# Reading a Binder Against 3-Hydroxyacyl-[acyl-carrier-protein] Dehydratase

The target is 3-hydroxyacyl-[acyl-carrier-protein] dehydratase from Chitinophaga, possibly one domain of it.

Target sequence: MLENSFYTITQEERGDNSIAVTVRLDAGHSIFAGHFPGQPVVPGVCMMQIVKELLDKGTAQNTLLRHGSNIKFLNFIDPVKQPEVNITVQYVAQPDASWKVSANIRFGEIIFFKFQGNFISQTT

Starting binder, the first template: SKERRKLLEFLFEILFGQPGGYQIVKEKYGEEFDKFLEIFKEILKDLLSKEDYEEFIKFLKEEWKKNN

Co-folded model of the target and the binder:
Amino acid sequence: MLENSFYTITQEERGDNSIAVTVRLDAGHSIFAGHFPGQPVVPGVCMMQIVKELLDKGTAQNTLLRHGSNIKFLNFIDPVKQPEVNITVQYVAQPDASWKVSANIRFGEIIFFKFQGNFISQTT
Amino acid sequence: SKERRKLLEFLFEILFGQPGGYQIVKEKYGEEFDKFLEIFKEILKDLLSKEDYEEFIKFLKEEWKKNN
Repeated sequence: MLENSFYTITQEERGDNSIAVTVRLDAGHSIFAGHFPGQPVVPGVCMMQIVKELLDKGTAQNTLLRHGSNIKFLNFIDPVKQPEVNITVQYVAQPDASWKVSANIRFGEIIFFKFQGNFISQTT
Repeated sequence: SKERRKLLEFLFEILFGQPGGYQIVKEKYGEEFDKFLEIFKEILKDLLSKEDYEEFIKFLKEEWKKNN
């Protein structure tokens, strides 16, 4: 949905239960015209959608957000000043066909976003 | 239910970003909240189940009426 439009993946590493990427944000994306006029900021909804898209890539599934247990917006991401970020998603399969998910967005020593929650795989 | 309300409050937080984000949207959009919401509707439909999406949209419209 957002991949290759709002962001592009420039590096990707996969572990057994993780996916870590470097992404480049498109500061010219129409979302930033509305969020916010005169001051582009990466929306929290977009951060969550990127987490979903990376989770779906890592698990080879189509997942839906079921609940969030913890979320922290530690620093705003201005895509003009910060066009590149590192995103890590860790996921653990649960007995009920869901995924316990932890994610963060950072660059160097700066942490922008932290999330913990649960996604559930769609049935086909 | 309490679980449904927790999800709606979580979604409210991600829509507005952080404490104070709601006020920024209010100042930038005012009476045109539907235009702001339209930016994210397709993303929210992909992120959420149909039922959760519909409940969240209903919740947002009710909360926006109370503040305007």

Both the structures and the effect of every mutation described here are computed, judged by how favorable a structure prediction model finds the interface; nothing has been measured.

## E13K

Which direction does the affinity for the target move with E13K, in the binder's first helix?

Upward, by a plain margin in the prediction, so this mutant becomes the template. The binder's Glu13 rests against the target's Ile71. Lys13 touches Ile71 and Phe73 only lightly, and the neighboring binder residues Ile14 and Gln18 lose contact with Phe73. The contacts therefore don't explain the gain. One possibility is that lysine's longer hydrocarbon chain suits this greasy patch better than a short acidic one.

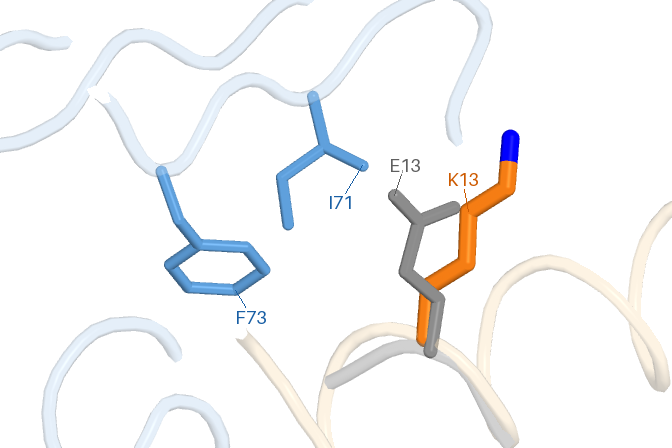
Close-up of E13K, with the old side chain in gray, the new one in orange and the target's Ile71 and Phe73 in blue. Dashes in these pictures mark polar contacts in a single prediction; the text follows the consensus of the predictions, so the two can differ.

## Y29Q

If we introduced Y29Q in the binder's second helix, should we expect the binder to improve?

No, a large decline is expected, and the template stays as it is. The binder's Tyr29 lies against the target's Gly34 and its side chain hydrogen-bonds to that residue's backbone. Gln29 keeps no steady contact with the target. Nearby, the binder's Lys28 also loses its hydrogen bond to the backbone of Pro37. Glutamine is polar, but it probably lacks the reach and the aromatic surface that tyrosine offers here.

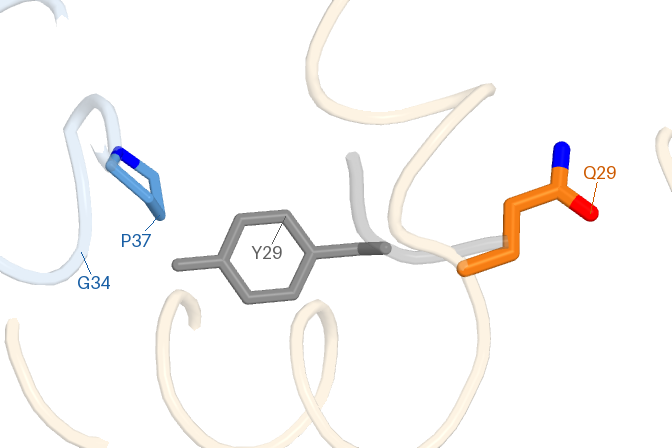
Close-up of Y29Q with the target's Gly34 and Pro37.

## L11Y

Is L11Y, in the binder's first helix, a gain-of-affinity substitution?

No, predicted affinity is about unchanged, and the template stands. The binder's Leu11 only grazes the target's Leu65. Tyr11 settles against Leu65 more fully and adds a side-chain hydrogen bond to the backbone of Arg66. In exchange, the binder's Phe10 loses its contact with Leu65. The new contacts may simply be offset by that loss.

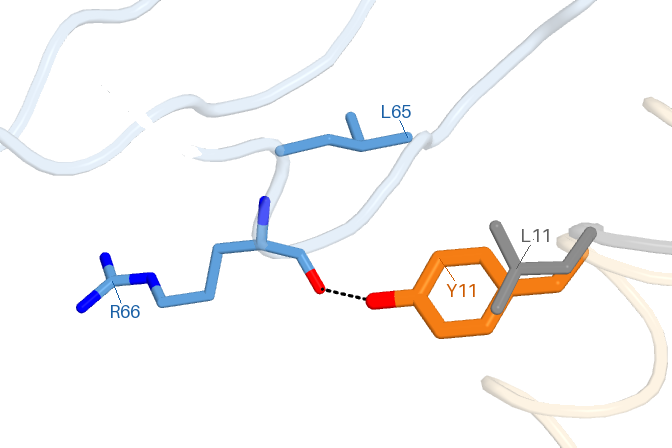
Close-up of L11Y with the target's Leu65 and Arg66.

## I14V

Is the interaction with the target likely to be reinforced by I14V, also in the binder's first helix?

Yes, likely reinforced by a plain margin, and this mutant becomes the template. The binder's Ile14 pairs backbone to backbone with the target's Val45 and touches Met48 and Ile71. Val14 sits against Gly44, Val45 and Met48, without the backbone pairing or the contact with Ile71. The tally is mixed, but valine's smaller size may allow a closer fit beside Gly44.

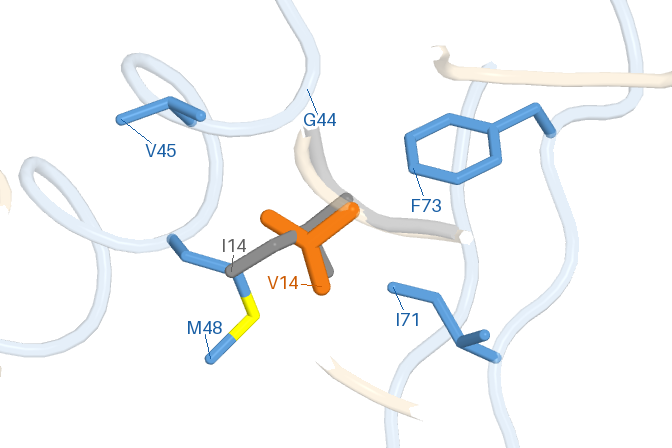
Close-up of I14V with the target's Gly44, Val45, Met48, Ile71 and Phe73.

## F10Y

Claim: the F10Y variant and the template bind the target about equally. True or false?

False; the variant is predicted to bind far worse, and the template is kept. The binder's Phe10, in the first helix, fills a space among the target's Leu65, Gly68, Ile71 and Phe115. Tyr10 keeps all of these neighbors except Leu65, while the binder's Lys13 loses Ile71. The two rings are nearly the same size, so the likely cost is placing a polar hydroxyl in greasy surroundings.

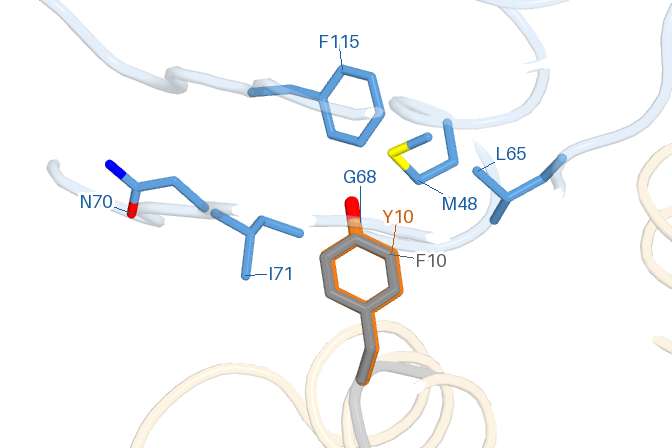
Close-up of F10Y with the target's Met48, Leu65, Gly68, Asn70, Ile71 and Phe115.

## F40M

Classify the F40M variant, changed in the binder's third helix, as affinity-enhancing, affinity-reducing, or neutral toward the target.

Affinity-reducing, and strongly so in the prediction; the template remains. The binder's Phe40 contacts the target's His35, Pro43 and Val45. Met40 gives up His35 but gains Ile31 and Cys46. Farther off, the binder's Lys28 and Tyr29 lose their hydrogen bonds to the backbones of Pro37 and Gly34. Methionine is greasy too, so what is missed may be the flat, rigid aromatic ring.

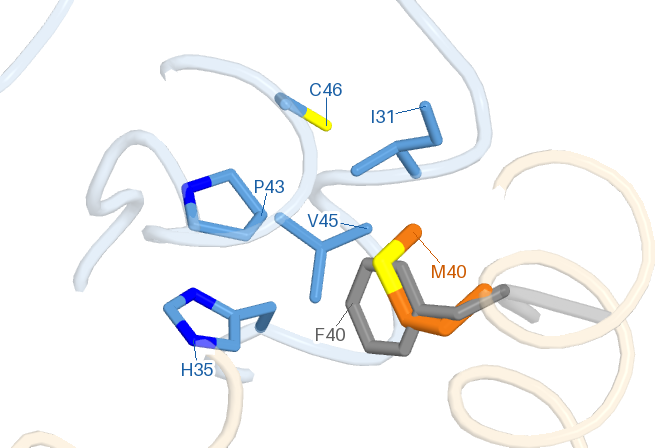
Close-up of F40M with the target's Ile31, His35, Pro43, Val45 and Cys46.

## Q18L

Which direction does the affinity for the target move with Q18L, in the loop after the binder's first helix?

Nowhere of note; it is predicted to stay put, and so does the template. The binder's Gln18 lies against the target's Phe73 and Phe76, and Leu18 touches the same pair. A greasy side chain of similar length seems able to cover these rings just as well.

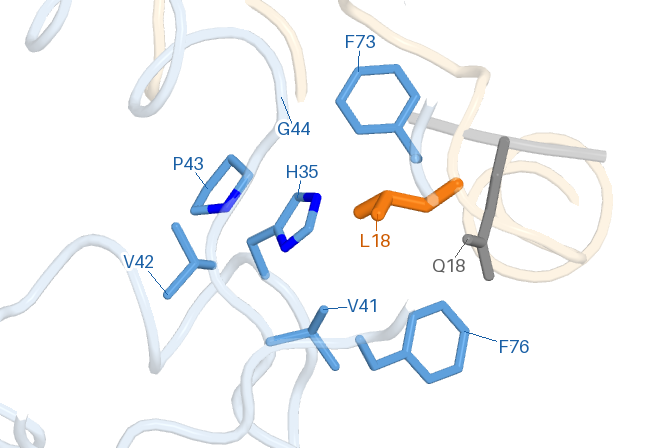
Close-up of Q18L with the target's His35, Val41, Val42, Pro43, Gly44, Phe73 and Phe76.

## G21A

If we introduced G21A at the binder's second helix, should we expect the binder to improve?

Yes, a plain improvement is expected, and this mutant becomes the template. The binder's Gly21 has no steady contact with the target, and Ala21 merely brushes the target's Phe36. Elsewhere, the binder's Gln18 gains a side-chain hydrogen bond to the backbone of Gly44. So little direct contact suggests an indirect benefit: alanine generally favors helix more than glycine does, which may steady this segment.

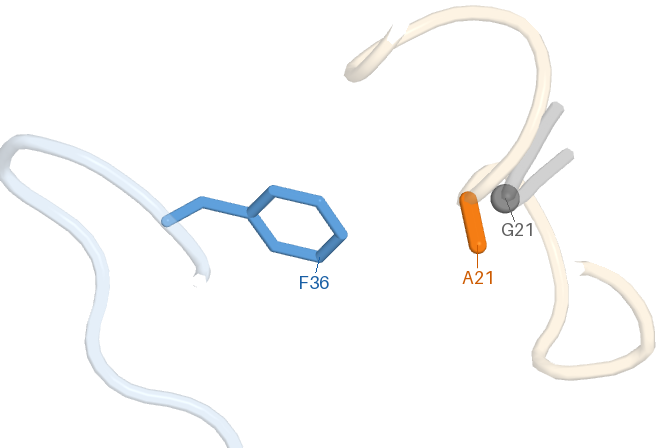
Close-up of G21A with the target's Phe36.

## F36L

Is F36L, in the binder's third helix, a gain-of-affinity substitution?

No, it is predicted to reduce affinity plainly, and the template stays. The binder's Phe36 rests against the target's His35. Leu36 loses that contact and only skims Gly34, while the binder's Pro19 lets go of the target's Phe76. Leucine is smaller and has no ring to lay against the histidine, which may account for the decline.

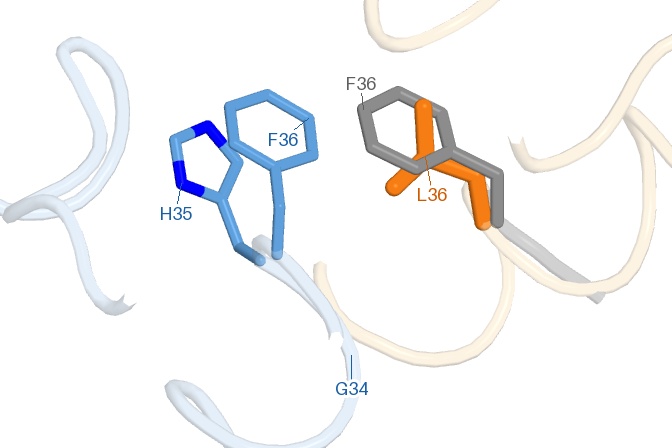
Close-up of F36L with the target's Gly34, His35 and Phe36.

## Q18D

Is the interaction with the target likely to be reinforced by Q18D, back in the binder's loop?

No, it is likely undermined, by a large margin, and the template is retained. In this template the binder's Gln18 hydrogen-bonds through its side chain to the backbones of the target's Val42 and Gly44, and it covers Phe73 and Phe76. Asp18 keeps only a light touch on Phe73. Aspartate is shorter and charged, a poor match for two aromatic rings.

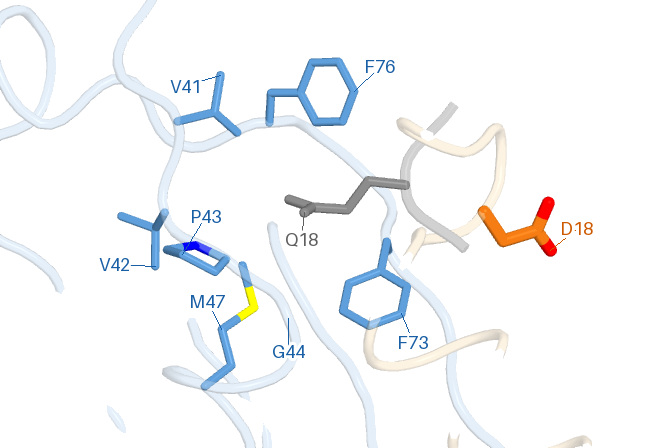
Close-up of Q18D with the target's Val41, Val42, Pro43, Gly44, Met47, Phe73 and Phe76.

## L47Q

Claim: the L47Q variant and the template bind the target about equally. True or false?

True, about equally by prediction, so the template does not change. The binder's Leu47, late in the third helix, touches the target's Met48, Lys52 and Leu65 and pairs backbone to backbone with Leu65. Gln47 keeps that pairing and Met48, loses the side-chain contacts with Lys52 and Leu65, and gains hydrogen bonds to Gln49 and to the backbone of Val45. New polar contacts may be paying for lost greasy ones.

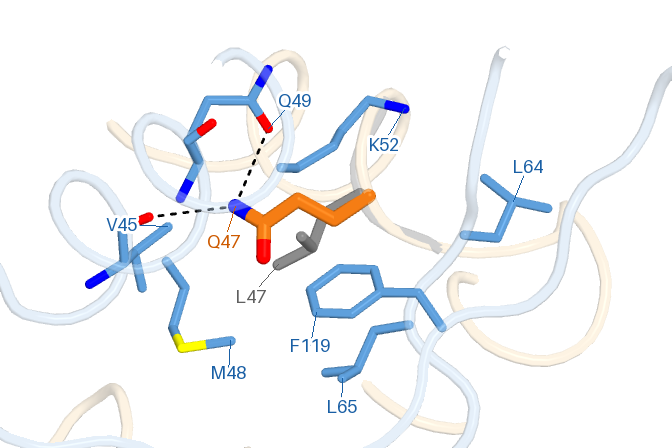
Close-up of L47Q with the target's Val45, Met48, Gln49, Lys52, Leu64, Leu65 and Phe119.

## V25L

Classify the V25L variant, changed in the binder's second helix, as affinity-enhancing, affinity-reducing, or neutral toward the target.

Affinity-reducing, plainly, in the prediction; the template holds. Both the binder's Val25 and its replacement Leu25 lie against the target's Phe36. The losses are elsewhere: the binder's Tyr29 drops its hydrogen bond to the backbone of Gly34, its Phe36 leaves His35, and its Val14 leaves Gly44. The larger leucine may crowd this spot and disturb its neighbors.

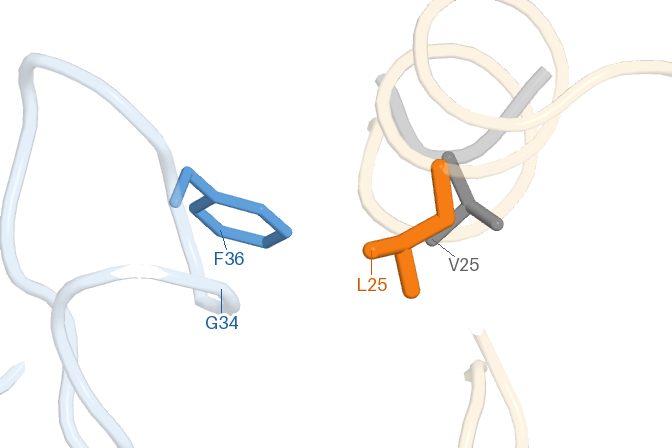
Close-up of V25L with the target's Gly34 and Phe36.

## L48D

Which direction does the affinity for the target move with L48D, in the loop following the binder's third helix?

Downward, by a large predicted margin, so the template stays. The binder's Leu48 sits against the target's Leu65, whereas Asp48 has no steady contact at all. The binder's Leu44 also loses Val45, and its Asp46 loses contact with Gln49. A charged side chain gains little beside a leucine.

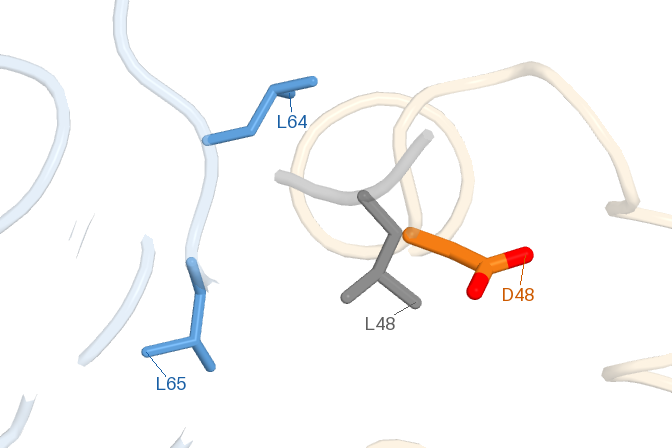
Close-up of L48D with the target's Leu64 and Leu65.

## E42R

If we introduced E42R in the binder's third helix, should we expect the binder to improve?

No, no meaningful change is expected, and the template is unchanged. The binder's Glu42 just grazes the target's Met1. Arg42, with its longer side chain, makes fuller contact there, but the binder's Asp46 loses contact with Lys52. Met1 lies at the chain's end, where extra contact may be worth little.

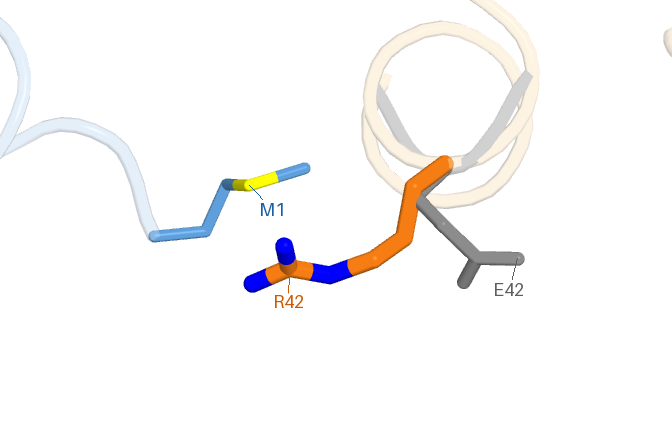
Close-up of E42R with the target's Met1.

## L48I

Is L48I, in the same loop as L48D, a gain-of-affinity substitution?

No, predicted affinity is about the same, and the template stands. The binder's Leu48 rests on the target's Leu65; Ile48 touches Leu64 and Leu65 more lightly. The binder's Asp46 loses contact with Gln49 and Lys52 but gains a side-chain hydrogen bond to the backbone of Met1. Isoleucine is as greasy as leucine, which may be enough here.

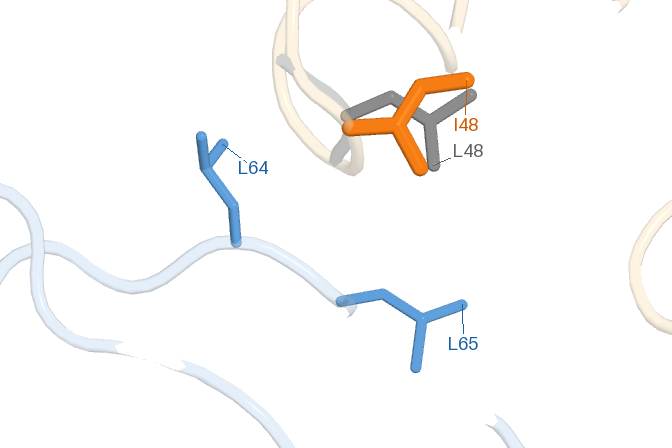
Close-up of L48I with the target's Leu64 and Leu65.

## L47V

Is the interaction with the target likely to be reinforced by L47V, in the binder's third helix?

No, it is likely left as is, and the template remains. Val47 keeps the binder's backbone pairing with the target's Leu65 and the contacts with Met48 and Lys52, losing only the side-chain contact with Leu65. Around it, the binder's Phe10 gains Asn70 and Leu11 gains Met48, while Asp46 loses Gln49 and Lys52. The shared backbone pairing may help explain why this position tolerates change.

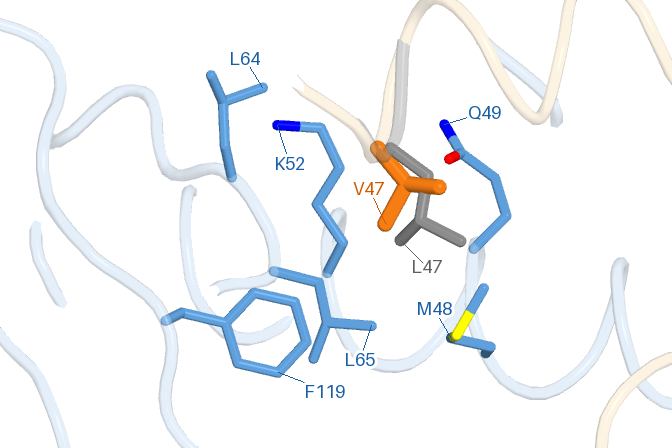
Close-up of L47V with the target's Met48, Gln49, Lys52, Leu64, Leu65 and Phe119.

## D46R

Claim: the D46R variant and the template bind the target about equally. True or false?

True, about equally by prediction, and the template is kept. The binder's Asp46, near the end of the third helix, hydrogen-bonds to the target's Gln49, and its backbone hydrogen-bonds to Lys52, but it also sits near the like-charged Glu53. Arg46 has only light contacts, with Met1, Gln49, Lys52, Thr63 and Leu64. Relief from the repulsion may offset the lost bonds.

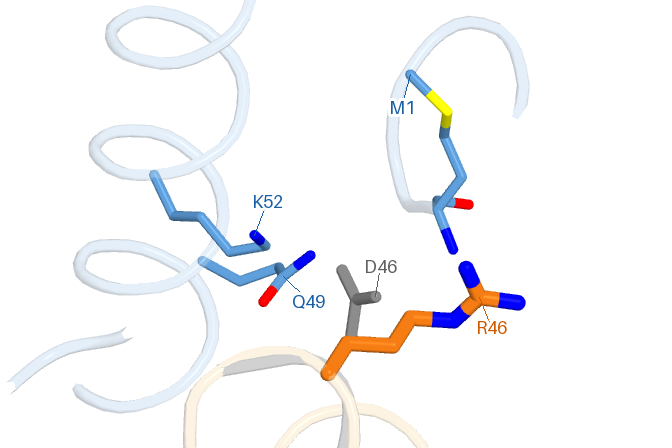
Close-up of D46R with the target's Met1, Gln49 and Lys52.

## The final design

The best design is the last template, which carries E13K + I14V + G21A. It is predicted to bind far better than the starting binder.

Final binder sequence: SKERRKLLEFLFKVLFGQPGAYQIVKEKYGEEFDKFLEIFKEILKDLLSKEDYEEFIKFLKEEWKKNN

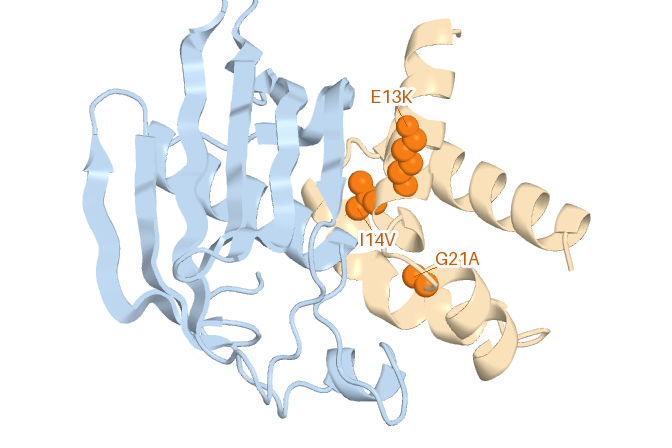
The whole final complex, with the target in pale blue, the binder in pale orange and the side chains that differ from the start as orange spheres.

## What this target wants from a binder

The predictions favor a binder that sets greasy and aromatic side chains against the target's hydrophobic surface. Phenylalanine suits binder position 10, near the target's Leu65, Ile71 and Phe115, where even one added hydroxyl is costly. It also suits positions 36 and 40, near His35, where leucine and methionine respectively fall short. Position 29 favors tyrosine, which reaches the backbone of Gly34, over glutamine.

Size matters too: valine is preferred to isoleucine at 14 and to leucine at 25. Lysine is preferred to glutamate at 13, and alanine to glycine at 21, though the contacts explain neither well.

Other positions are more forgiving. Position 18 accepts glutamine or leucine over Phe73 and Phe76, and position 48 accepts leucine or isoleucine beside Leu65. Aspartate is the choice to avoid at both. Positions 11, 42, 46 and 47 tolerate the changes tried, so they offer room to vary but no predicted gain so far. Added contacts there bring no clear benefit, a reminder that counting contacts is no substitute for judging the whole interface.